Student: The target is a STAS/SEC14 domain-containing protein from Hymenobacter.

Target sequence: MNPSLLRSEELSIDYRSDLNVLLVRWLTDATPSQLRQHYAALLAAAQQVGCTHWLLDVRRRFTPNPETSRWAAEEWMPTALAALHPRPVYIACLLAPLRATQFSPDEAINTAITANLEAVRQAYHFETFTDEGEAMRWLQQF

Starting binder: SREELFERFLPRLVRAAEGLSREQREALVRSSAFQFLFIARLFGGEPNEPYSEEEAREVRRRMLDAVEESARRRAQ

Computed backbone of the complex, before any changes:
């Protein structure tokens, strides 16, 4: 039996103890205040079960929130890494396929390489996927 | 096209890899190969279908070859 650590209208967090993966699924869009609470809940769950292999399913989050994303990268992520140190963190982000309507190819390239480099320098691992099976297999390599 | 996007991606990746250890370069290449295929589907006229493991391995191999060649030149 894999325990459910959180279940609300916006977010579910389940621990797959057989796979050592936290399944974090956003079920709807969320406000900036809710997102901050969700990140706090993610860290608490990770600390509670000692799991640093995370599937972040954001396929149902459609509204961009650049302020919350900046906060998560600049304040939440360093805090989470410090709290989980020295365990390496692996994050598989499960995205809906995007339409190529809001970014140039060069912007997408620069963003991807910058994010990947930051993950390498901070010693956490981040990958994006559109297929859950592939994401889970990637997490299992560690 | 995918190849045009690769030609734009690769020089940026090689520059980003400067100063990284071998282990870090391998990690960067692994994540970047996946992201390149994701970008190619969005912008390169590619079908929106899962990419094969063989495709991913080939992209990783090409990227790693370029990154490691650059590292060897800088060590000389």
């Amino acid at each position: 039996m894999n325990p459910s650590l959180l279940r609300s209208e916006e977010l579910s967090i389940d621990y797959r103890s057989d796979l050592n993966v936290l399944l974090v699924r956003w079920l709807t869009d969320a406000t900036p205040s809710q997102l901050r609470q969700h990140y706090a809940a993610l860290l608490a769950a990770a600390q509670q079960v000692g799991c640093t292999h995370w599937l972040l399913d954001v396929r149902r989050r459609f509204t961009p929130n650049p302020e919350t994303s900046r906060w998560a990268a600049e304040e939440w992520m360093p805090t989470a890494l410090a709290a989980l140190h020295p365990r390496p963190v692996y994050i598989a982000c499960l995205l809906a396929p995007l339409r190529a309507t809001q970014f140039s190819p060069d912007e997408a390239i620069n963003t991807a390489i910058t994010a990947n480099l930051e993950a390498v320098r901070q010693a956490y691992h981040f990958e994006t996927f559109t297929d859950e099976g592939e994401a889970m297999r990637w997490l299992q390599q560690f | 096209s995918r190849e045009e996007l690769f030609e734009r991606f690769l020089p940026r990746l090689v520059r980003a890899a400067e100063g990284l250890s071998r282990e870090q370069r391998e990690a960067l290449v692994r994540s970047s190969a996946f992201q390149f295929l994701f970008i190619a589907r969005l912008f390169g006229g590619e079908p929106n279908e899962p990419y094969s493991e063989e495709e991913a391995r080939e992209v990783r191999r090409r990227m790693l070859d370029a990154v490691e060649e650059s590292a060897r030149r800088r060590a000389q």

All structures and binding effects discussed here are computed predictions, not measurements.

The first step is A27V with Q35M. Binder A27 grazes target V120, while Q35 rests on target A112 and hydrogen-bonds to T128. How would the pair change the predicted interaction?

Tutor: It likely wouldn't change it, so the starting binder remains the parent sequence. V27 packs against target V120, and M35 against A112 and T128. Added packing may offset the lost hydrogen bond.

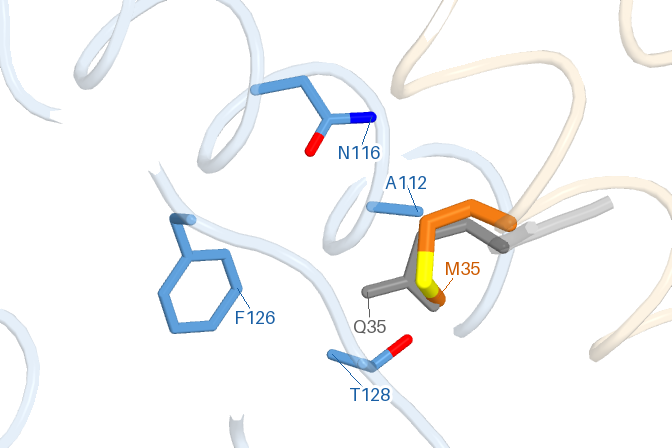
Q35M near target A112, N116 and T128, with the old side chain gray, the new one orange and target residues blue. Each close-up shows one of several predicted models, with close polar atoms joined by dashes; some don't hold up in repeat predictions, and the text doesn't count them.

Student: Next come R12N, S31R, L42Y and F43Y. On the target, R12 brushes N110 and I113, S31 meets N116, L42 grazes A100, and F43 covers F103, S104, P105 and A108. Would the complex be more or less stable?

Tutor: Far less stable, by prediction. The binder can't be placed reliably, so no contacts reveal which change is responsible.

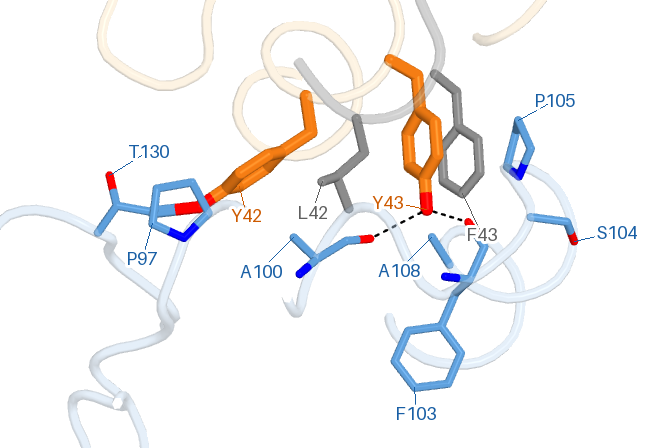
F43Y and L42Y with target A100, F103, P105 and A108.

Student: Q24 lies against target V120, and F43 on that patch around target P105. Q24V with F43I would impair recognition. True?

Tutor: True, predicted recognition is impaired. V24 keeps target V120, but I43 holds only A100 and P105, and binder L20 and I39 lose some packing. Branched isoleucine may fit poorly, though neither change is isolated.

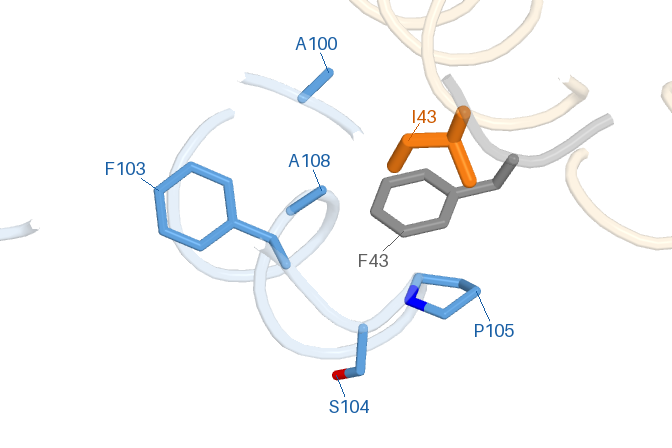
F43I beside target A100, F103, P105 and A108.

Student: L20 touches target L117, and F43 has its usual patch. Is L20Y with F43L beneficial, detrimental or neutral?

Tutor: Detrimental, as modelled. Y20 still meets target L117, while L43 retains only P105. Either the bulkier tyrosine or the reduced coverage could be the cost.

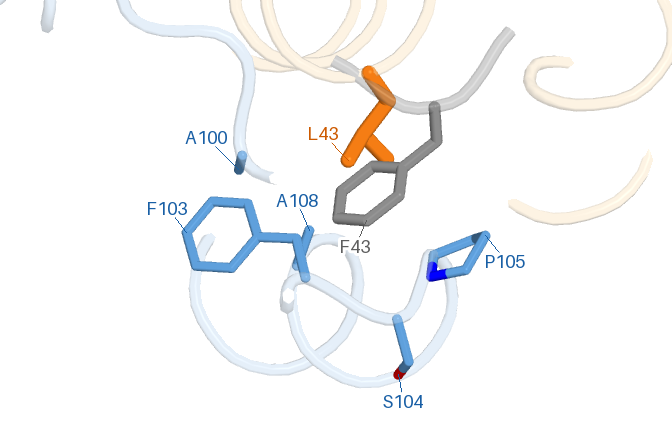
F43L with target F103, S104, P105 and A108.

Student: Take R12D, Q35F, L42I and N48D. R12 skims target N110 and I113, Q35 contacts A112 and T128, L42 grazes A100, and N48 has no steady partner. How would the interaction change?

Tutor: It is predicted to weaken. F35 loses the hydrogen bond to target T128. I42 gains target L98 and a backbone bond to R99, but binder I39 and F43 both leave target A108. The new contacts may come at the expense of the helix's original seating.

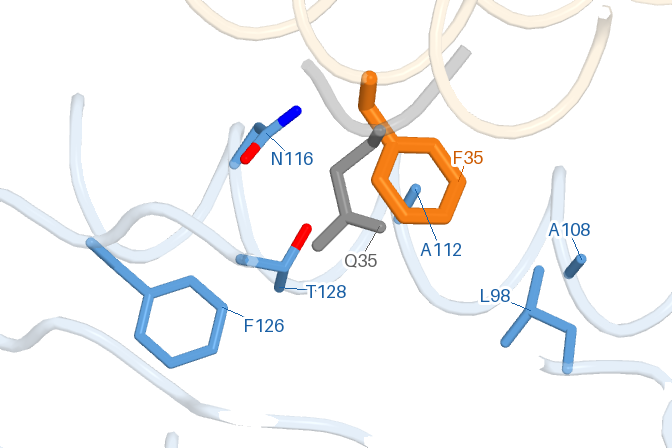
Q35F among target A112, N116, F126 and T128.

Student: A16 lightly touches target I113 and L117, and F43 covers the P105 patch. With A16L and F43R, would the complex be more or less stable?

Tutor: Much less stable in the prediction, with no dependable bound arrangement. Charged arginine on a largely nonpolar patch is a plausible cause, but L16 could also crowd the interface.

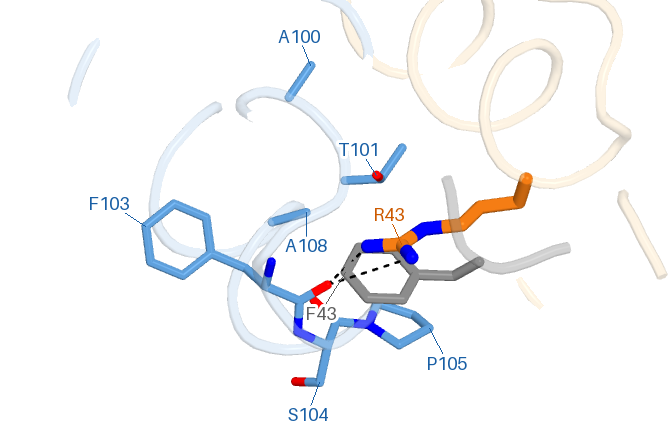
F43R with target A100, F103, P105 and A108.

Student: This step pairs F43L, on that same patch, with P50L, where proline just reaches target E134. Recognition would suffer. True?

Tutor: Not true; predicted recognition stays steady, and the parent sequence stands. L43 only brushes target T101 and F103, and L50 has no lasting contact. Binder L5 and R12 gain packing against target I109, perhaps compensating. Leucine at 43 is therefore not always costly.

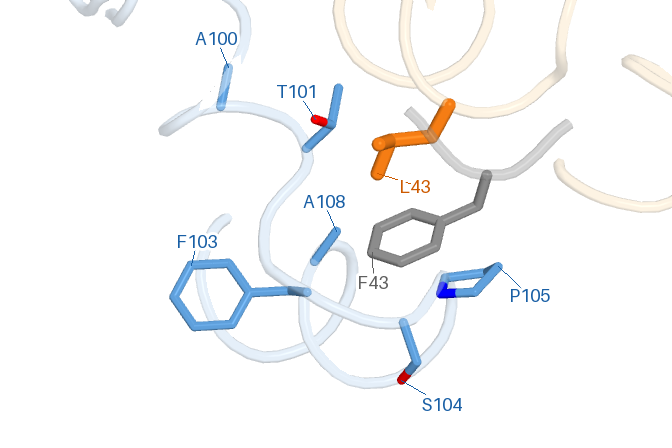
F43L near target T101, F103 and P105.

Student: I39 sits against target A108 and I109, and P50 skims E134. Which label fits I39L with P50E: beneficial, detrimental or neutral?

Tutor: Beneficial, by prediction, and both enter the parent sequence. L39 keeps the same partners and E50 has no steady one. Binder L5 gains target I109, and R12 bonds to target N110. Leucine may suit the helix better, but those gains also appear in unsuccessful steps, so the contacts leave this unexplained.

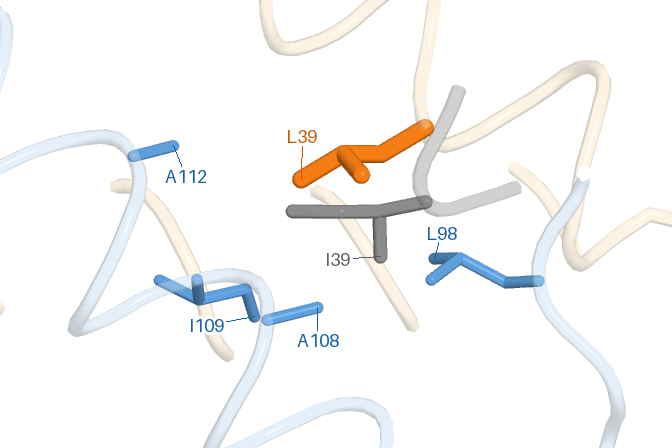
I39L beside target A108, I109 and A112.

Student: F34 lies on target E127 and F129, while Q35 touches A112 and bonds to T128. How would F34S with Q35S change the interaction?

Tutor: It is predicted to strengthen, and both are carried forward. S34 hydrogen-bonds to target E127, and S35 to N116. Small hydroxyl side chains seem to suit these polar partners, though their contributions can't be separated.

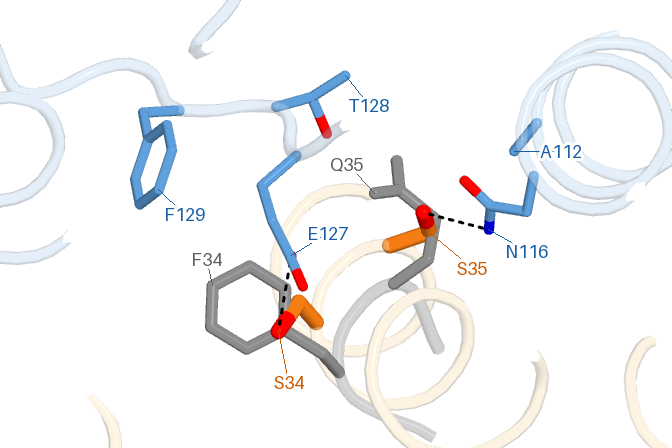
Q35S and F34S with target N116, E127, T128 and F129.

Student: S31 meets target N116, and F43 now rests on P105 and A108. If S31A and F43Y went in, would the complex be more or less stable?

Tutor: About equally stable, as computed, so neither is kept. Both preserve their contacts, suggesting that the hydroxyl is dispensable at 31 and tolerated at 43.

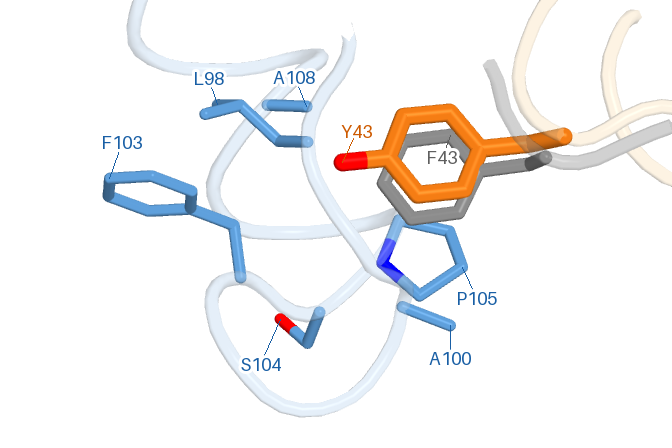
F43Y near target F103, P105 and A108.

Student: E50 sits near the like-charged target E134, and S70 has no steady target contact. E50P with S70N would impair recognition. True?

Tutor: Not true; modelled recognition holds steady, and the parent sequence stays. Neither new residue engages the target. Restoring proline costs little, which hints that I39L mattered more in the earlier pair.

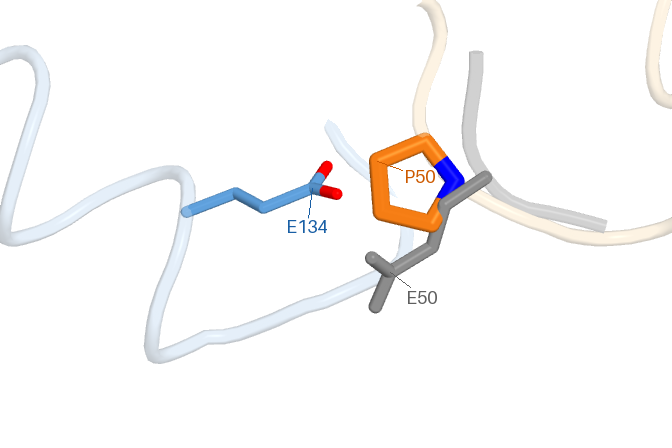
E50P with target E134.

Student: Now S31A, S34H, P47A and E54D. S31 touches target N116, S34 bonds to E127, and the other two lack steady partners. Beneficial, detrimental or neutral?

Tutor: Beneficial in the prediction, and all four join the parent sequence. H34 bonds to target E127 and the T128 backbone while packing against E127 and F129. A47 meets target P97 and makes a backbone bond to T130. A31 keeps target N116, and D54 stays unengaged. Histidine's polar ring and a loop freed of proline are both plausible contributors.

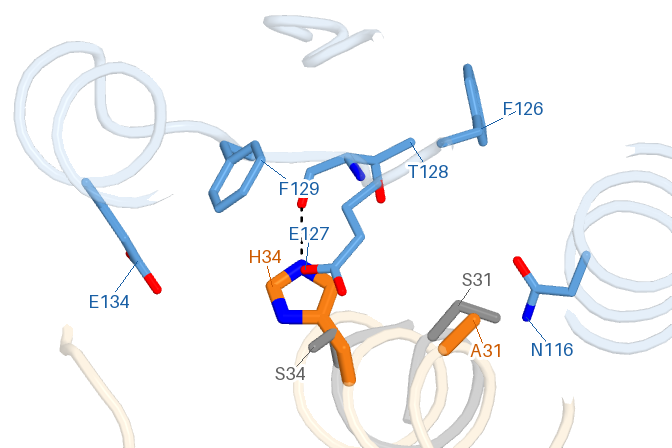
S34H and S31A among target N116, E127, T128 and F129.

Student: F9 lies against target I109 and I113, and F43 against S104, P105 and A108. What would F9H with F43M do to the interaction?

Tutor: The pair is expected to weaken it. H9 bonds to target D106 and touches I109 and N110, but leaves I113. M43 keeps only target P105. A polar bond may not repay the lost nonpolar packing.

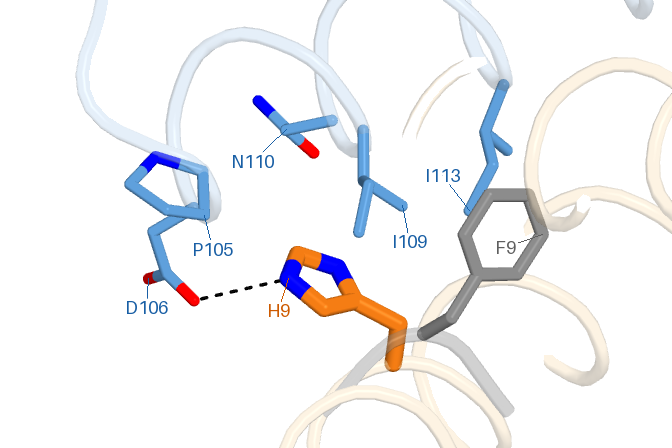
F9H beside target D106, I109, N110 and I113.

Student: Consider L5F, L13I, F38I and L39Y. On the target, L5 touches I109, L13 grazes I113, F38 spans L95, T128, F129 and T130, and L39 meets A108 and I109. More or less stable?

Tutor: Less stable, as modelled. F5 adds target P105 and I13 settles against I113, but I38 hardly reaches the target. Y39 trades target I109 for L95 and A112. Losing the broad ring at 38 may contribute, as may tyrosine's bulk at 39.

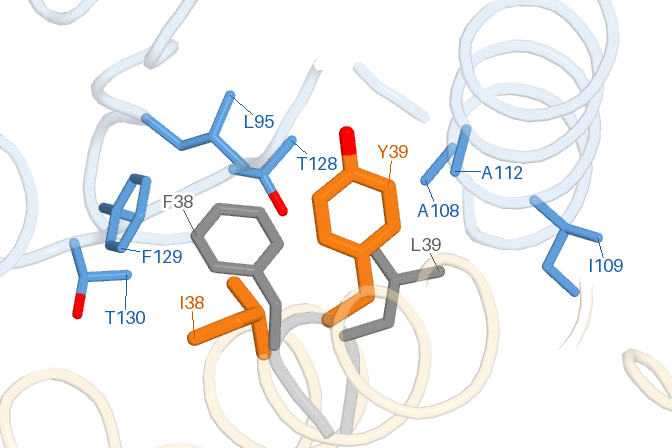
L39Y and F38I with target L95, A108, I109, T128 and T130.

Student: R8 forms a salt bridge with target D106, and N48 now hydrogen-bonds to T130. R8E with N48K would impair recognition. True?

Tutor: Not true; predicted recognition is about the same, and neither is adopted. Both interactions vanish, while binder R12 gains a bond to the backbone of target D106. Perhaps that compensates, or competition from water makes those polar links worth little.

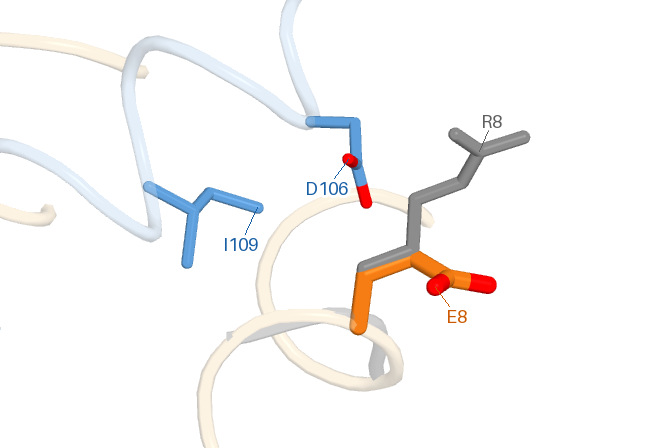
R8E near target D106 and I109.

Student: F38 spans target L95 and T128 through T130, and L39 meets A108 and I109. Is F38L with L39F beneficial, detrimental or neutral?

Tutor: Neutral, by prediction, leaving the parent sequence as it is. L38 retains target T128 and T130, and F39 touches A108 and A112. A larger hydrophobic residue may make up for its smaller neighbor.

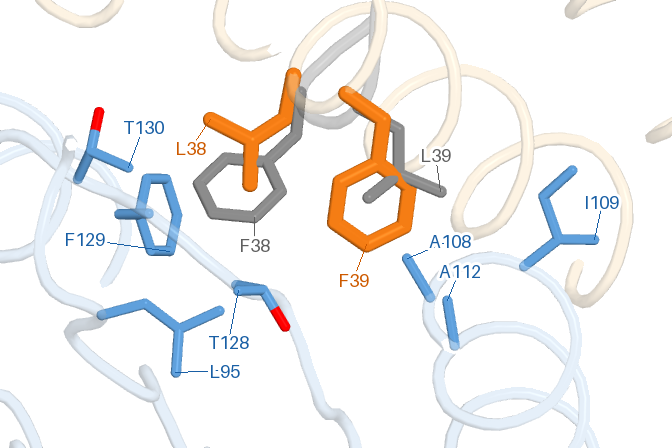
F38L and L39F with target A108, A112, T128 and T130.

Student: F43 covers target S104, P105 and A108. E50 forms a salt bridge with target R137, near the acidic D131 and E134. How would F43H with E50A change the interaction?

Tutor: The predicted interaction likely wouldn't change, so neither is kept. H43 only grazes target P105, and A50 grazes E134. Relief of repulsion may balance the losses, or those contacts may be dispensable.

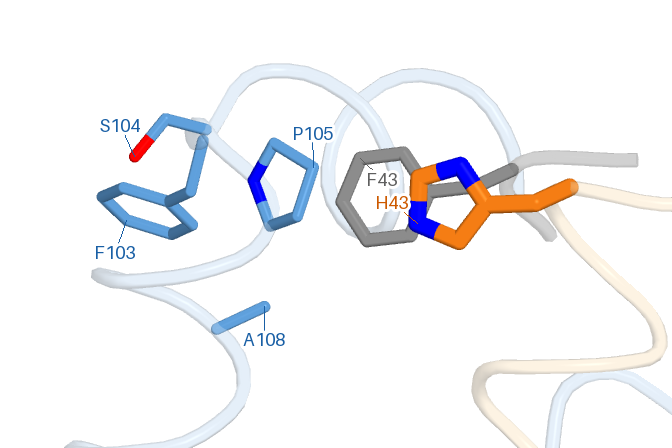
F43H beside target S104, P105 and A108.

Student: Next are Q24E, H34F, N48D and E50P. On the target, Q24 touches V120, H34 bonds to E127 and T128 beside F129, N48 bonds to T130, and E50 pairs with R137. Would the complex be more or less stable?

Tutor: Far less stable, as computed. E24 keeps target V120, and F34 lies against E127, F129 and W138, but the hydrogen bonds from 34 and 48 disappear, along with the salt bridge. Since other steps tolerate changes at 48 and 50, losing histidine is the leading suspect.

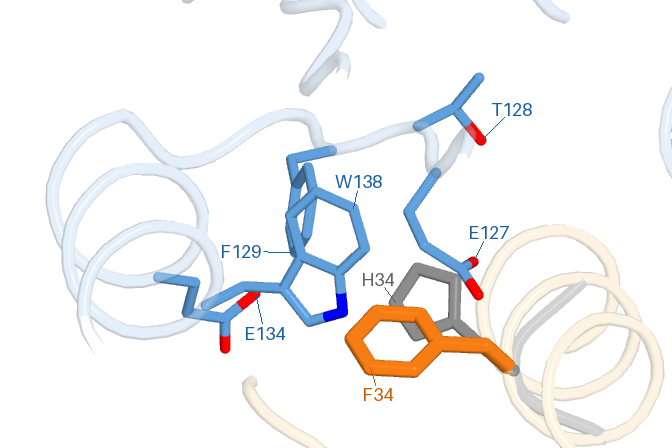
H34F among target E127, T128, F129 and W138.

Student: H34 bonds to target E127 and T128, and N48 to T130. H34Y with N48L would impair recognition. True?

Tutor: True, predicted recognition is greatly impaired. Y34 touches target E127 and W138 and bonds to Q141, giving up histidine's bonds, while L48 has no steady partner. This again suggests that 34 needs a compact group able to bond to target E127, although N48L may share the blame.

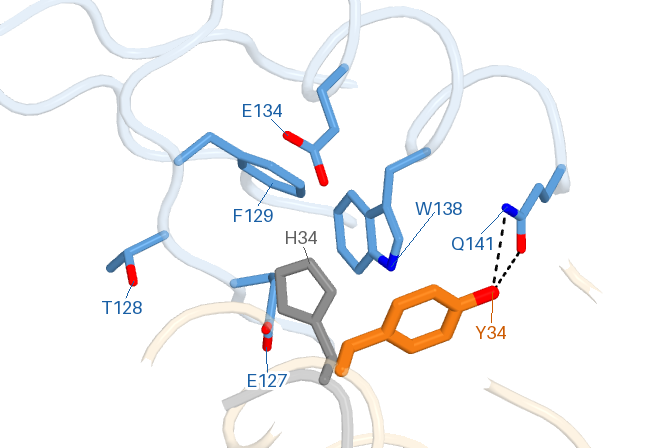
H34Y with target E127, T128, W138 and Q141.

Student: Which design comes out best overall?

Tutor: The one carrying S31A, F34H, Q35S, I39L, P47A, P50E and E54D. It is predicted to bind far better than the start, with a confidently modelled interface.

Final binder: SREELFERFLPRLVRAAEGLSREQREALVRASAHSFLFLARLFGGEANEEYSEDEAREVRRRMLDAVEESARRRAQ

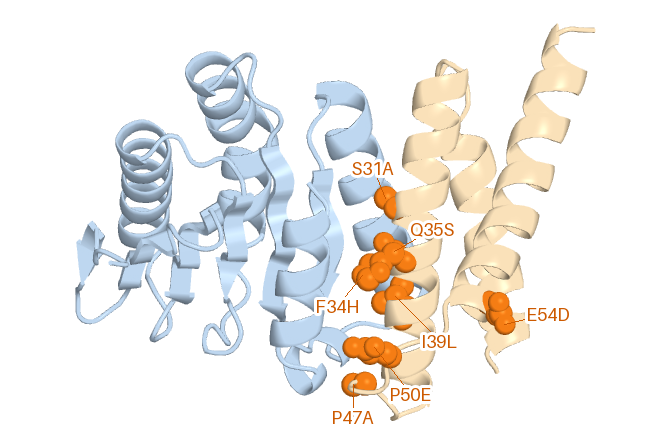
The final complex, with the target pale blue, the binder pale orange and side chains that differ from the start as orange spheres.

Student: What does this target want from a binder?

Tutor: The predictions favor a hydrophobic face with well-placed polar groups, though every step combines changes, so individual roles are inferred. Binder L5, F9 and L39 gather around target I109, L20 and L28 cover target L117, and F38 spans target L95 and T128 through T130.

For polar contacts, they favor histidine at binder 34, bonding to target E127 and T128, and serines at 32 and 35, bonding to target N116. Alanine at 47 accompanies a backbone bond to target T130. The salt bridges from binder 8 and 50 appear optional.

At binder 43, phenylalanine is a sound choice, with tyrosine, histidine and sometimes leucine tolerated, whereas isoleucine, methionine and arginine appear only in poorer designs. The predictions also discourage combinations with histidine at 9 or isoleucine at 38, and especially those replacing H34 with phenylalanine or tyrosine.